Client: The target is a YybH family protein from Nocardia fluminea: MLAAITGVFGRLEAALTAKDAAAFDSVFTDDVVFVNPAGSVFLSWDELHAYHLAAMGKMPDAEAHFEILAMRCLAGGHAIVTVEQTLRTPDFSVTNRGTWVFTERDGTWWVCSVHNMNLAGSADGNAA

The starting nanobody, numbered sequentially, is: QVQLVESGGGLVRTGGSLRLSCAASGSKFGILLTKWYRQAPGLQREWIATIYRSGSAKYASSVEGRFTGSRENEETVYLYLNNLEPEDTAVYYCEVVLPQSPDRYWGQGTQVTVSS

A model of the two together, with the target as the first chain:
């Protein structure tokens, strides 16, 4: 579980750094519920993907990092993960925190719910 | 190993119809999304359609209303080409994205030729 979920965040880092919305969104379920750092709500994969295409198209070149702050394993193949996401450019960095809910399907871990939040004093600009 | 095959091209007269197929074999979770492109000789490749996981689709203005994408199943997507015109003559390609993967998969292309 931990290694698989860590692997998912590694792929998310690479995809966000590359501004590859399709690769980034490849880990979400069809019925994902996603709340972005500004509080906007996306209720399907299609809505989330349209949002990520637009947001990553406006994003400056940056390196993305996800740090797992905590993980709670639940019965029935679920995990609640507290994560810190940092996007760093040569000129600045922005950070948000979020709760990411994972579900296991056929030995593979998927993200089915995300609630991200900007930190106090952070710039509004993190796409994920 | 994932392999991607386009098929369904051919020679048709103006006003004719074809059904293109994009099929991925070896994928554990099927297709996440499919993009269709075409390339006429001497021109740049042009995006023409995206068929999403849900089966919904978006189209380039040049083909909207004439082309329709649909998802047959987890592994196969169709693009229906209707009211074809000589300007639609091109090699048609599909690009697929698979779940849980950053990789892109392209087929070999299928030729569509529209005669007057």
């Amino acid at each position: 579980m931990l290694a698989a979920i860590t692997g998912v965040f590694g792929r998310l880092e690479a995809a966000l750094t590359a501004k590859d919305a399709a690769a980034f969104d490849s880990v979400f379920t069809d019925d994902v519920v996603f709340v972005n750092p500004a509080g906007s709500v996306f209720l399907s994969w299609d809505e989330l993907h349209a949002y990520h295409l637009a947001a990553m198209g406006k994003m400056p070149d940056a390196e993305a990092h996800f740090e797992i702050l905590a993980m709670r394993c639940l019965a029935g193949g679920h995990a609640i993960v507290t994560v810190e996401q940092t996007l760093r450019t040569p000129d600045f960095s922005v950070t948000n925190r979020g709760t990411w809910v994972f579900t296991e399907r056929d030995g593979t871990w998927w993200v089915c719910s995300v609630h991200n939040m900007n930190l106090a004093g952070s710039a509004d600009g993190n796409a994920a | 190993q994932v392999q991607l095959v386009e098929s369904g091209g051919g020679l048709v007269r103006t006003g004719g119809s074809l059904r293109l197929s994009c099929a991925a074999s070896g994928s554990k979770f099927g297709i996440l999304l499919t993009k269709w492109y075409r390339q006429a000789p001497g021109l740049q490749r042009e995006w023409i359609a995206t068929i999403y996981r849900s089966g919904s689709a978006k189209y380039a203005s040049s083909v909207e209303g004439r082309f329709t994408g649909s998802r047959e199943n987890e592994e196969t997507v169709y693009l229906y080409l209707n009211n074809l015109e000589p300007e639609d003559t091109a090699v048609y390609y599909c690009e697929v994205v698979l779940p849980q993967s950053p990789d892109r998969y392209w087929g070999q292309g299928t030729q569509v030729t529209v005669s007057s």

Consultant: Every structure and binding verdict here is a computed prediction, not a measurement.

Client: Is the nanobody mutant L98R+S101I an improvement or a regression?

Consultant: A predicted regression, so the start remains the running best. In CDR3, position 98 only grazes target S26 either way, while I101 loses the backbone hydrogen bond to it. Binder Q100 also loses a bond to that serine, suggesting a less well seated loop.

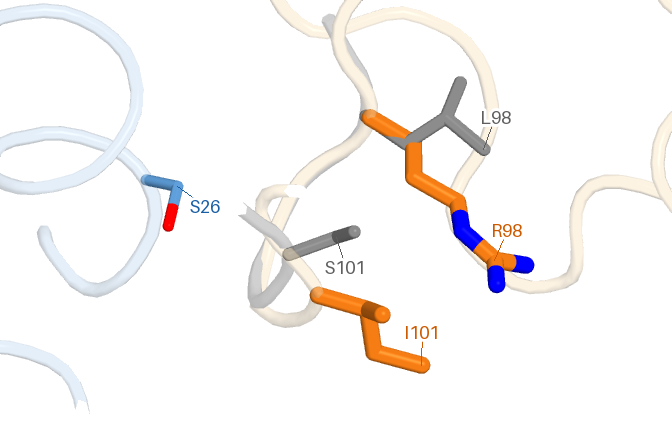
L98R and S101I near target S26, with old side chains gray, new ones orange and target residues blue. Here and below, any dashes link polar atoms that lie close in one sampled model; a bond that most other predictions lack is treated as absent in the text.

Client: Does A57T+Q100H help, hurt or make no difference?

Consultant: It is predicted to help, and becomes the running best. In CDR3, H100 keeps hydrogen bonds to target R11, S26 and W109 and adds packing against R11, plausibly because histidine combines polar atoms with a flat ring. Position 57 in CDR2 makes no lasting contact, though neither substitution is tested alone.

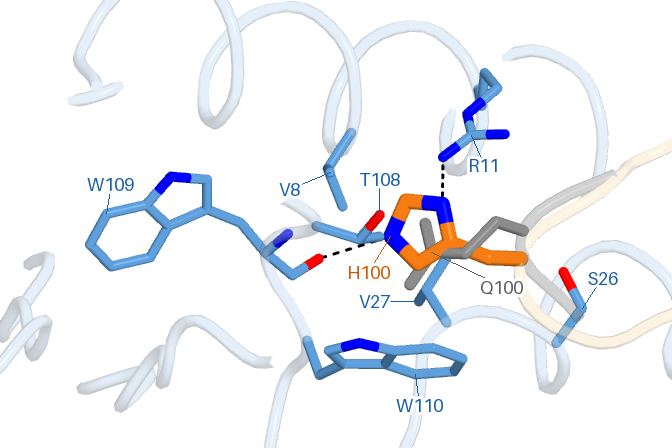
Q100H among target R11, S26, V27, T108, W109 and W110.

Client: Is H100F+R104W a stronger binder than the running best?

Consultant: No, it is predicted to be far weaker, with no reliable bound arrangement. Phenylalanine cannot make histidine's side-chain hydrogen bonds, and tryptophan cannot preserve the salt bridge from CDR3's R104 to target D20. Either loss could matter.

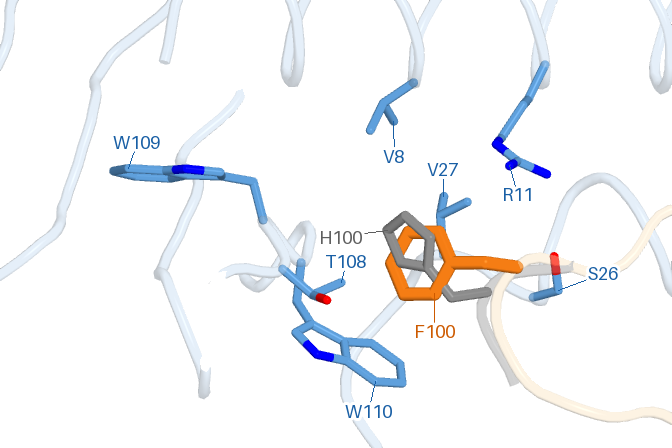
H100F among target R11, S26, T108 and W110.

Client: I need at least to match the running best. Does Y52G+P102R clear that bar?

Consultant: No, its predicted binding falls far short, and its placement is uncertain. Glycine removes the CDR2 ring that rests on target W45 and H49. Arginine brings positive charge to a CDR3 position that skims target R11 and A23, possibly inviting repulsion.

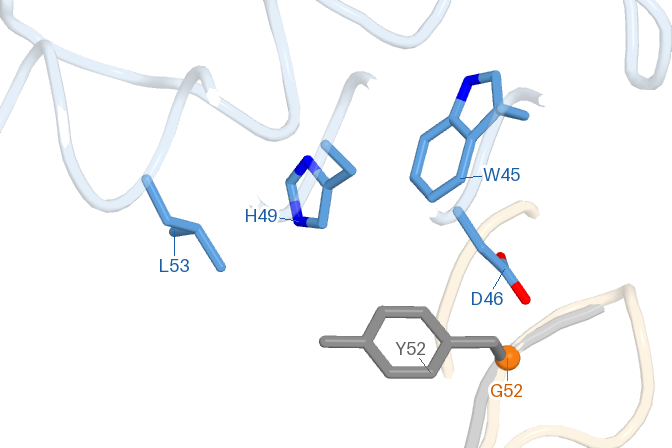
Y52G overlaid on the earlier pose, near target W45, D46 and H49.

Client: Does F29L+L32Q tend to improve or spoil binding?

Consultant: It is expected to spoil it badly. In CDR1, F29 lies against target T108 and W110, whereas leucine retains only W110. Q32 still meets target W45 but trades packing on S26 for a hydrogen bond to D30. That polar gain apparently cannot offset the reduced packing and bonds lost elsewhere.

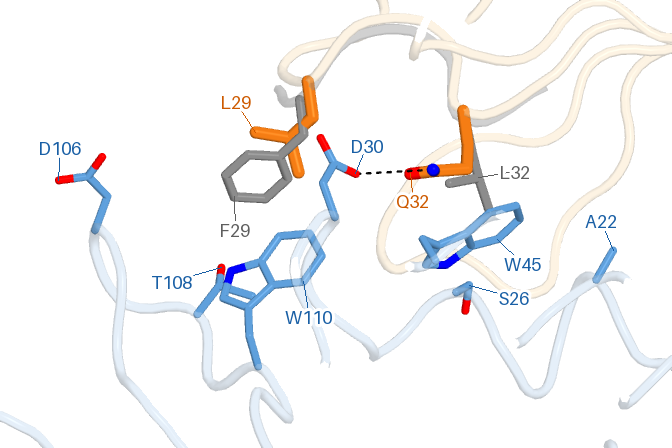
F29L and L32Q with target S26, D30, W45, T108 and W110.

Client: Is complex formation favoured or disfavoured by Y52G+S56H?

Consultant: Strongly disfavoured in the prediction. Position 52 loses its packing on target W45 and H49, and position 56 its hydrogen bond to target D46. Both Y52G mutants fare badly, which suggests that the ring matters without isolating its effect.

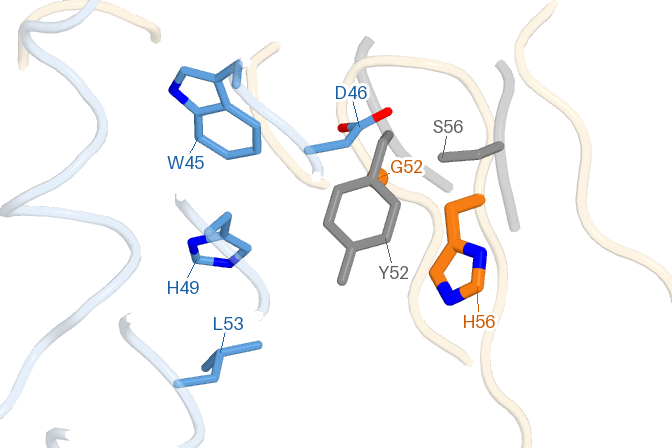
Y52G and S56H with target W45, D46 and H49.

Client: Is F29Y+R104Q an improvement or a regression?

Consultant: A large predicted regression, without a dependable model of the complex. Tyrosine adds a hydroxyl where binder F29 meets target T108 and W110, and glutamine removes the charge facing target D20. Which costs more is unresolved.

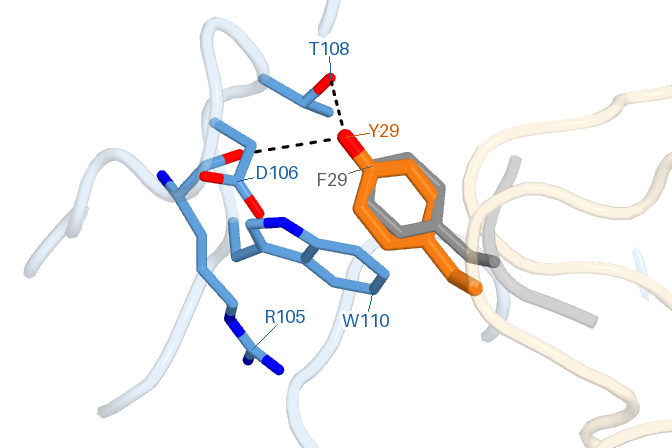
F29Y beside target R105, D106, T108 and W110.

Client: Rate P99V+H100Y: helps, hurts or neutral?

Consultant: It hurts predicted binding greatly, and no convincing placement emerges. Binder P99 rests on target W110 and restricts the backbone, so valine may reshape CDR3. Tyrosine may also be too long for the site histidine occupies.

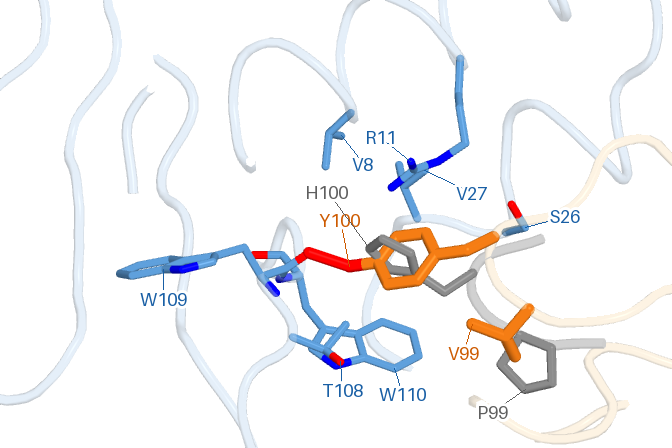
P99V and H100Y with target R11, S26 and W110.

Client: Does L32T+L33F bind more strongly than the running best?

Consultant: No, far more weakly by prediction, with its position unresolved. Threonine offers less nonpolar surface than L32 presents to target S26 and W45. Phenylalanine adds bulk where L33 only brushes target A22, W45 and H49, and light contact need not mean spare room.

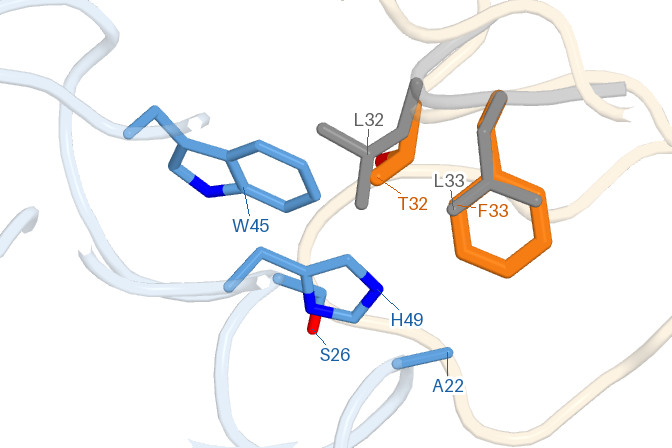
L32T and L33F with target A22, S26, W45 and H49.

Client: Does F29R+P99I at least match the running best?

Consultant: No, it is predicted to fall far short, and gives no trustworthy complex. Both original residues lean on target W110, so a charged chain and a branched one may disrupt the nonpolar cover around that ring.

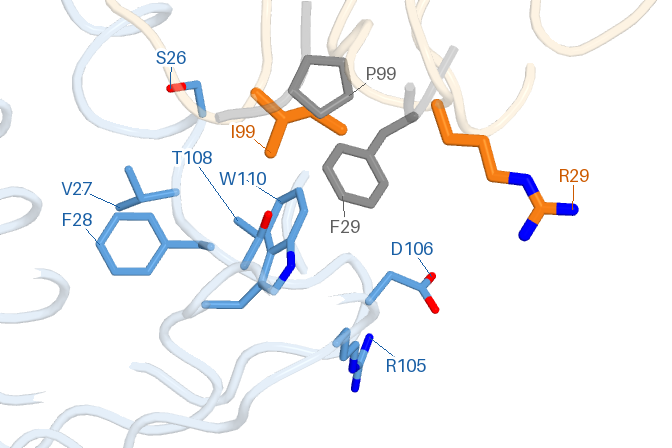
F29R and P99I overlaid on the earlier pose, near target S26, T108 and W110.

Client: Would R53H+H100W improve or spoil binding?

Consultant: Spoil it severely, the prediction says, again without a clear binding mode. Mostly neutral histidine is a poor replacement for CDR2's R53 in its salt bridge to target D30, and tryptophan may crowd the hydrogen bonds around binder position 100.

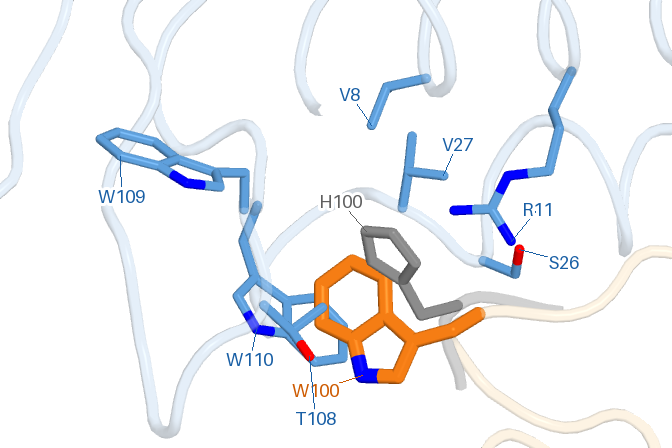
H100W overlaid on the earlier pose, among target R11, S26, W109 and W110.

Client: Does V97Y+P102G favour or disfavour the complex?

Consultant: It favours the modelled complex and becomes the running best. CDR3 position 97 contacts target A22 with either side chain. G102 makes a backbone hydrogen bond to target S26 that proline lacks, while binder H100 gains one to that serine and S101 loses one. Glycine's flexibility may let the loop settle differently.

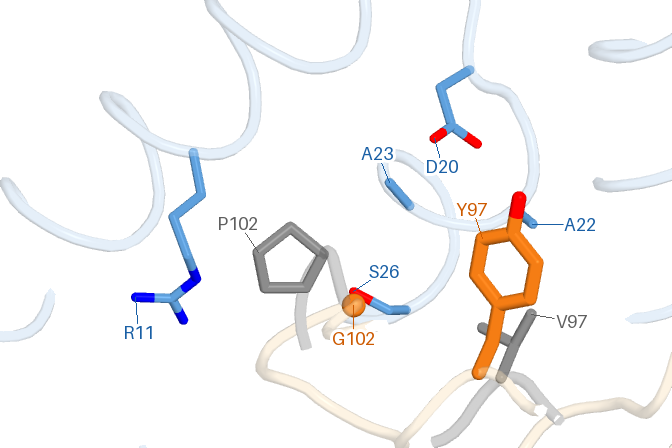
V97Y and P102G with target R11, A22, A23 and S26.

Client: Is Y97V+S101T a step forward or back?

Consultant: A predicted step forward, and the new running best. The restored valine still touches target A22, so that contact needs no ring. T101, like serine, only skims target R11 and S26. Binder H100 regains a backbone bond to R11, but contacts at the substituted positions do not explain the gain.

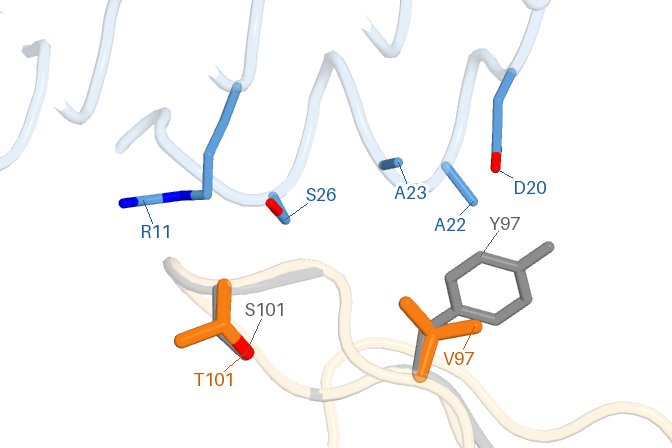
Y97V and S101T with target R11, A22 and S26.

Client: How does R53K+G102L rate?

Consultant: It hurts predicted binding considerably. K53 keeps the salt bridge to target D30 and adds packing on W45, while L102 exchanges the bond to target S26 for contact with A23. Binder K28, Y52 and S54 also lose contacts, so the disturbance appears to spread.

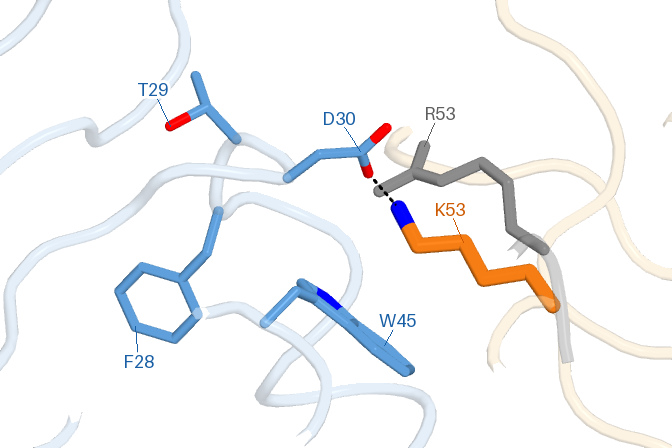
R53K with target F28, T29, D30 and W45.

Client: Is P99Y+R104H a stronger binder?

Consultant: Yes, stronger in the prediction, making it the running best. Y99 retains packing on target W110, adds S26, and hydrogen-bonds to target D30 and the backbone of F28. H104 replaces the salt bridge to target D20 with a hydrogen bond and packing, so that charge pair seems dispensable here.

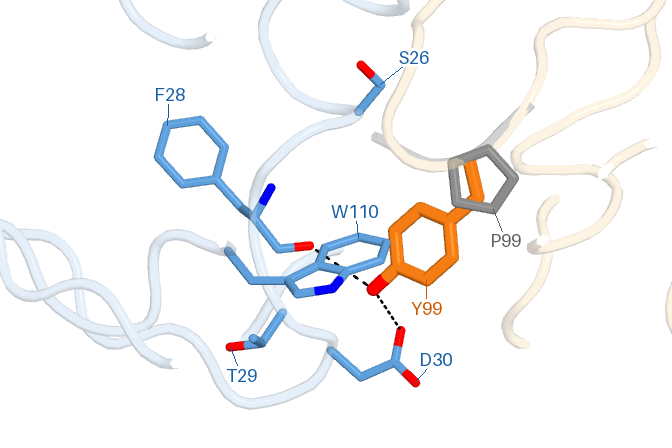
P99Y with target S26, F28, D30 and W110.

Client: Is Y52L+Y99F at least as good as the running best?

Consultant: No, its predicted binding falls short. L52 only grazes target D46 and H49, giving up tyrosine's packing on W45 and H49. F99 keeps target W110 but loses S26 and, lacking a hydroxyl, both hydrogen bonds. Either substitution could be responsible.

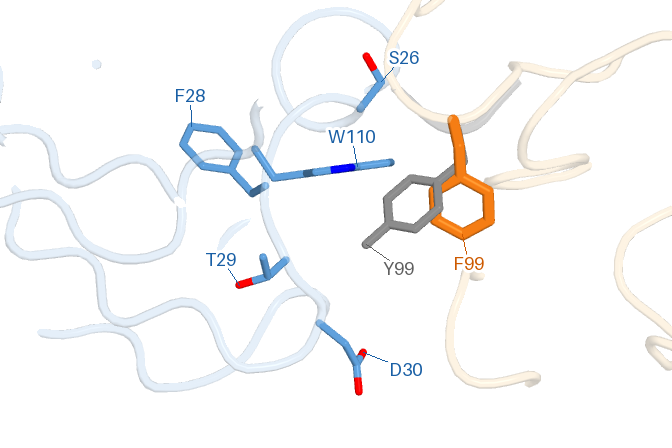
Y99F with target S26, F28, D30 and W110.

Client: Does H100Y+G102P tend to improve or spoil binding?

Consultant: It is expected to spoil it badly. Y100 packs more widely but loses histidine's side-chain bond to target R11. Proline stiffens the loop, lacks a backbone NH and loses glycine's bond to target S26. Extra packing apparently does not compensate.

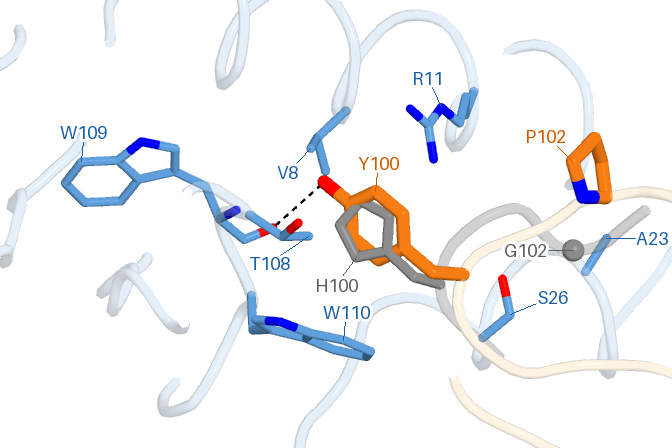
H100Y and G102P with target R11, A23, S26 and W110.

Client: Which design is best overall?

Consultant: The one carrying A57T+P99Y+Q100H+S101T+P102G+R104H, which has a confidently modelled interface and is predicted to bind far better than the start: QVQLVESGGGLVRTGGSLRLSCAASGSKFGILLTKWYRQAPGLQREWIATIYRSGSTKYASSVEGRFTGSRENEETVYLYLNNLEPEDTAVYYCEVVLYHTGDHYWGQGTQVTVSS

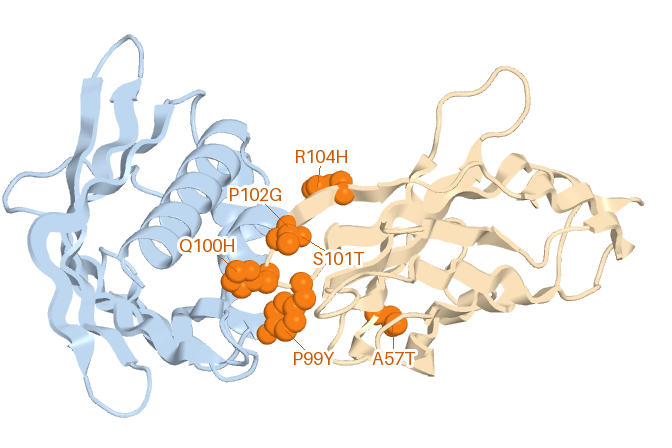
The final complex, with the target pale blue, the binder pale orange and side chains that differ from the start as orange spheres.

Client: What does this target want from a binder?

Consultant: The predictions favour a CDR3 that combines packing with hydrogen bonds: tyrosine at 99 reaching target F28, D30 and W110, histidine at 100 engaging target R11, S26 and W109, and glycine at 102 bonding to target S26. Valine suffices at 97 against target A22, and histidine suits 104 against target D20.

They also favour keeping nonpolar F29 against target T108 and W110, L32 and aromatic Y52 against target W45, positive R53 opposite target D30, and small, polar S54 beside target D46.

Because the substitutions come in pairs, individual preferences are inferences. Still, the predictions argue against phenylalanine, tyrosine or tryptophan at binder position 100, valine or isoleucine at 99, bulk or rigidity at 102, and replacing F29, L32 or Y52.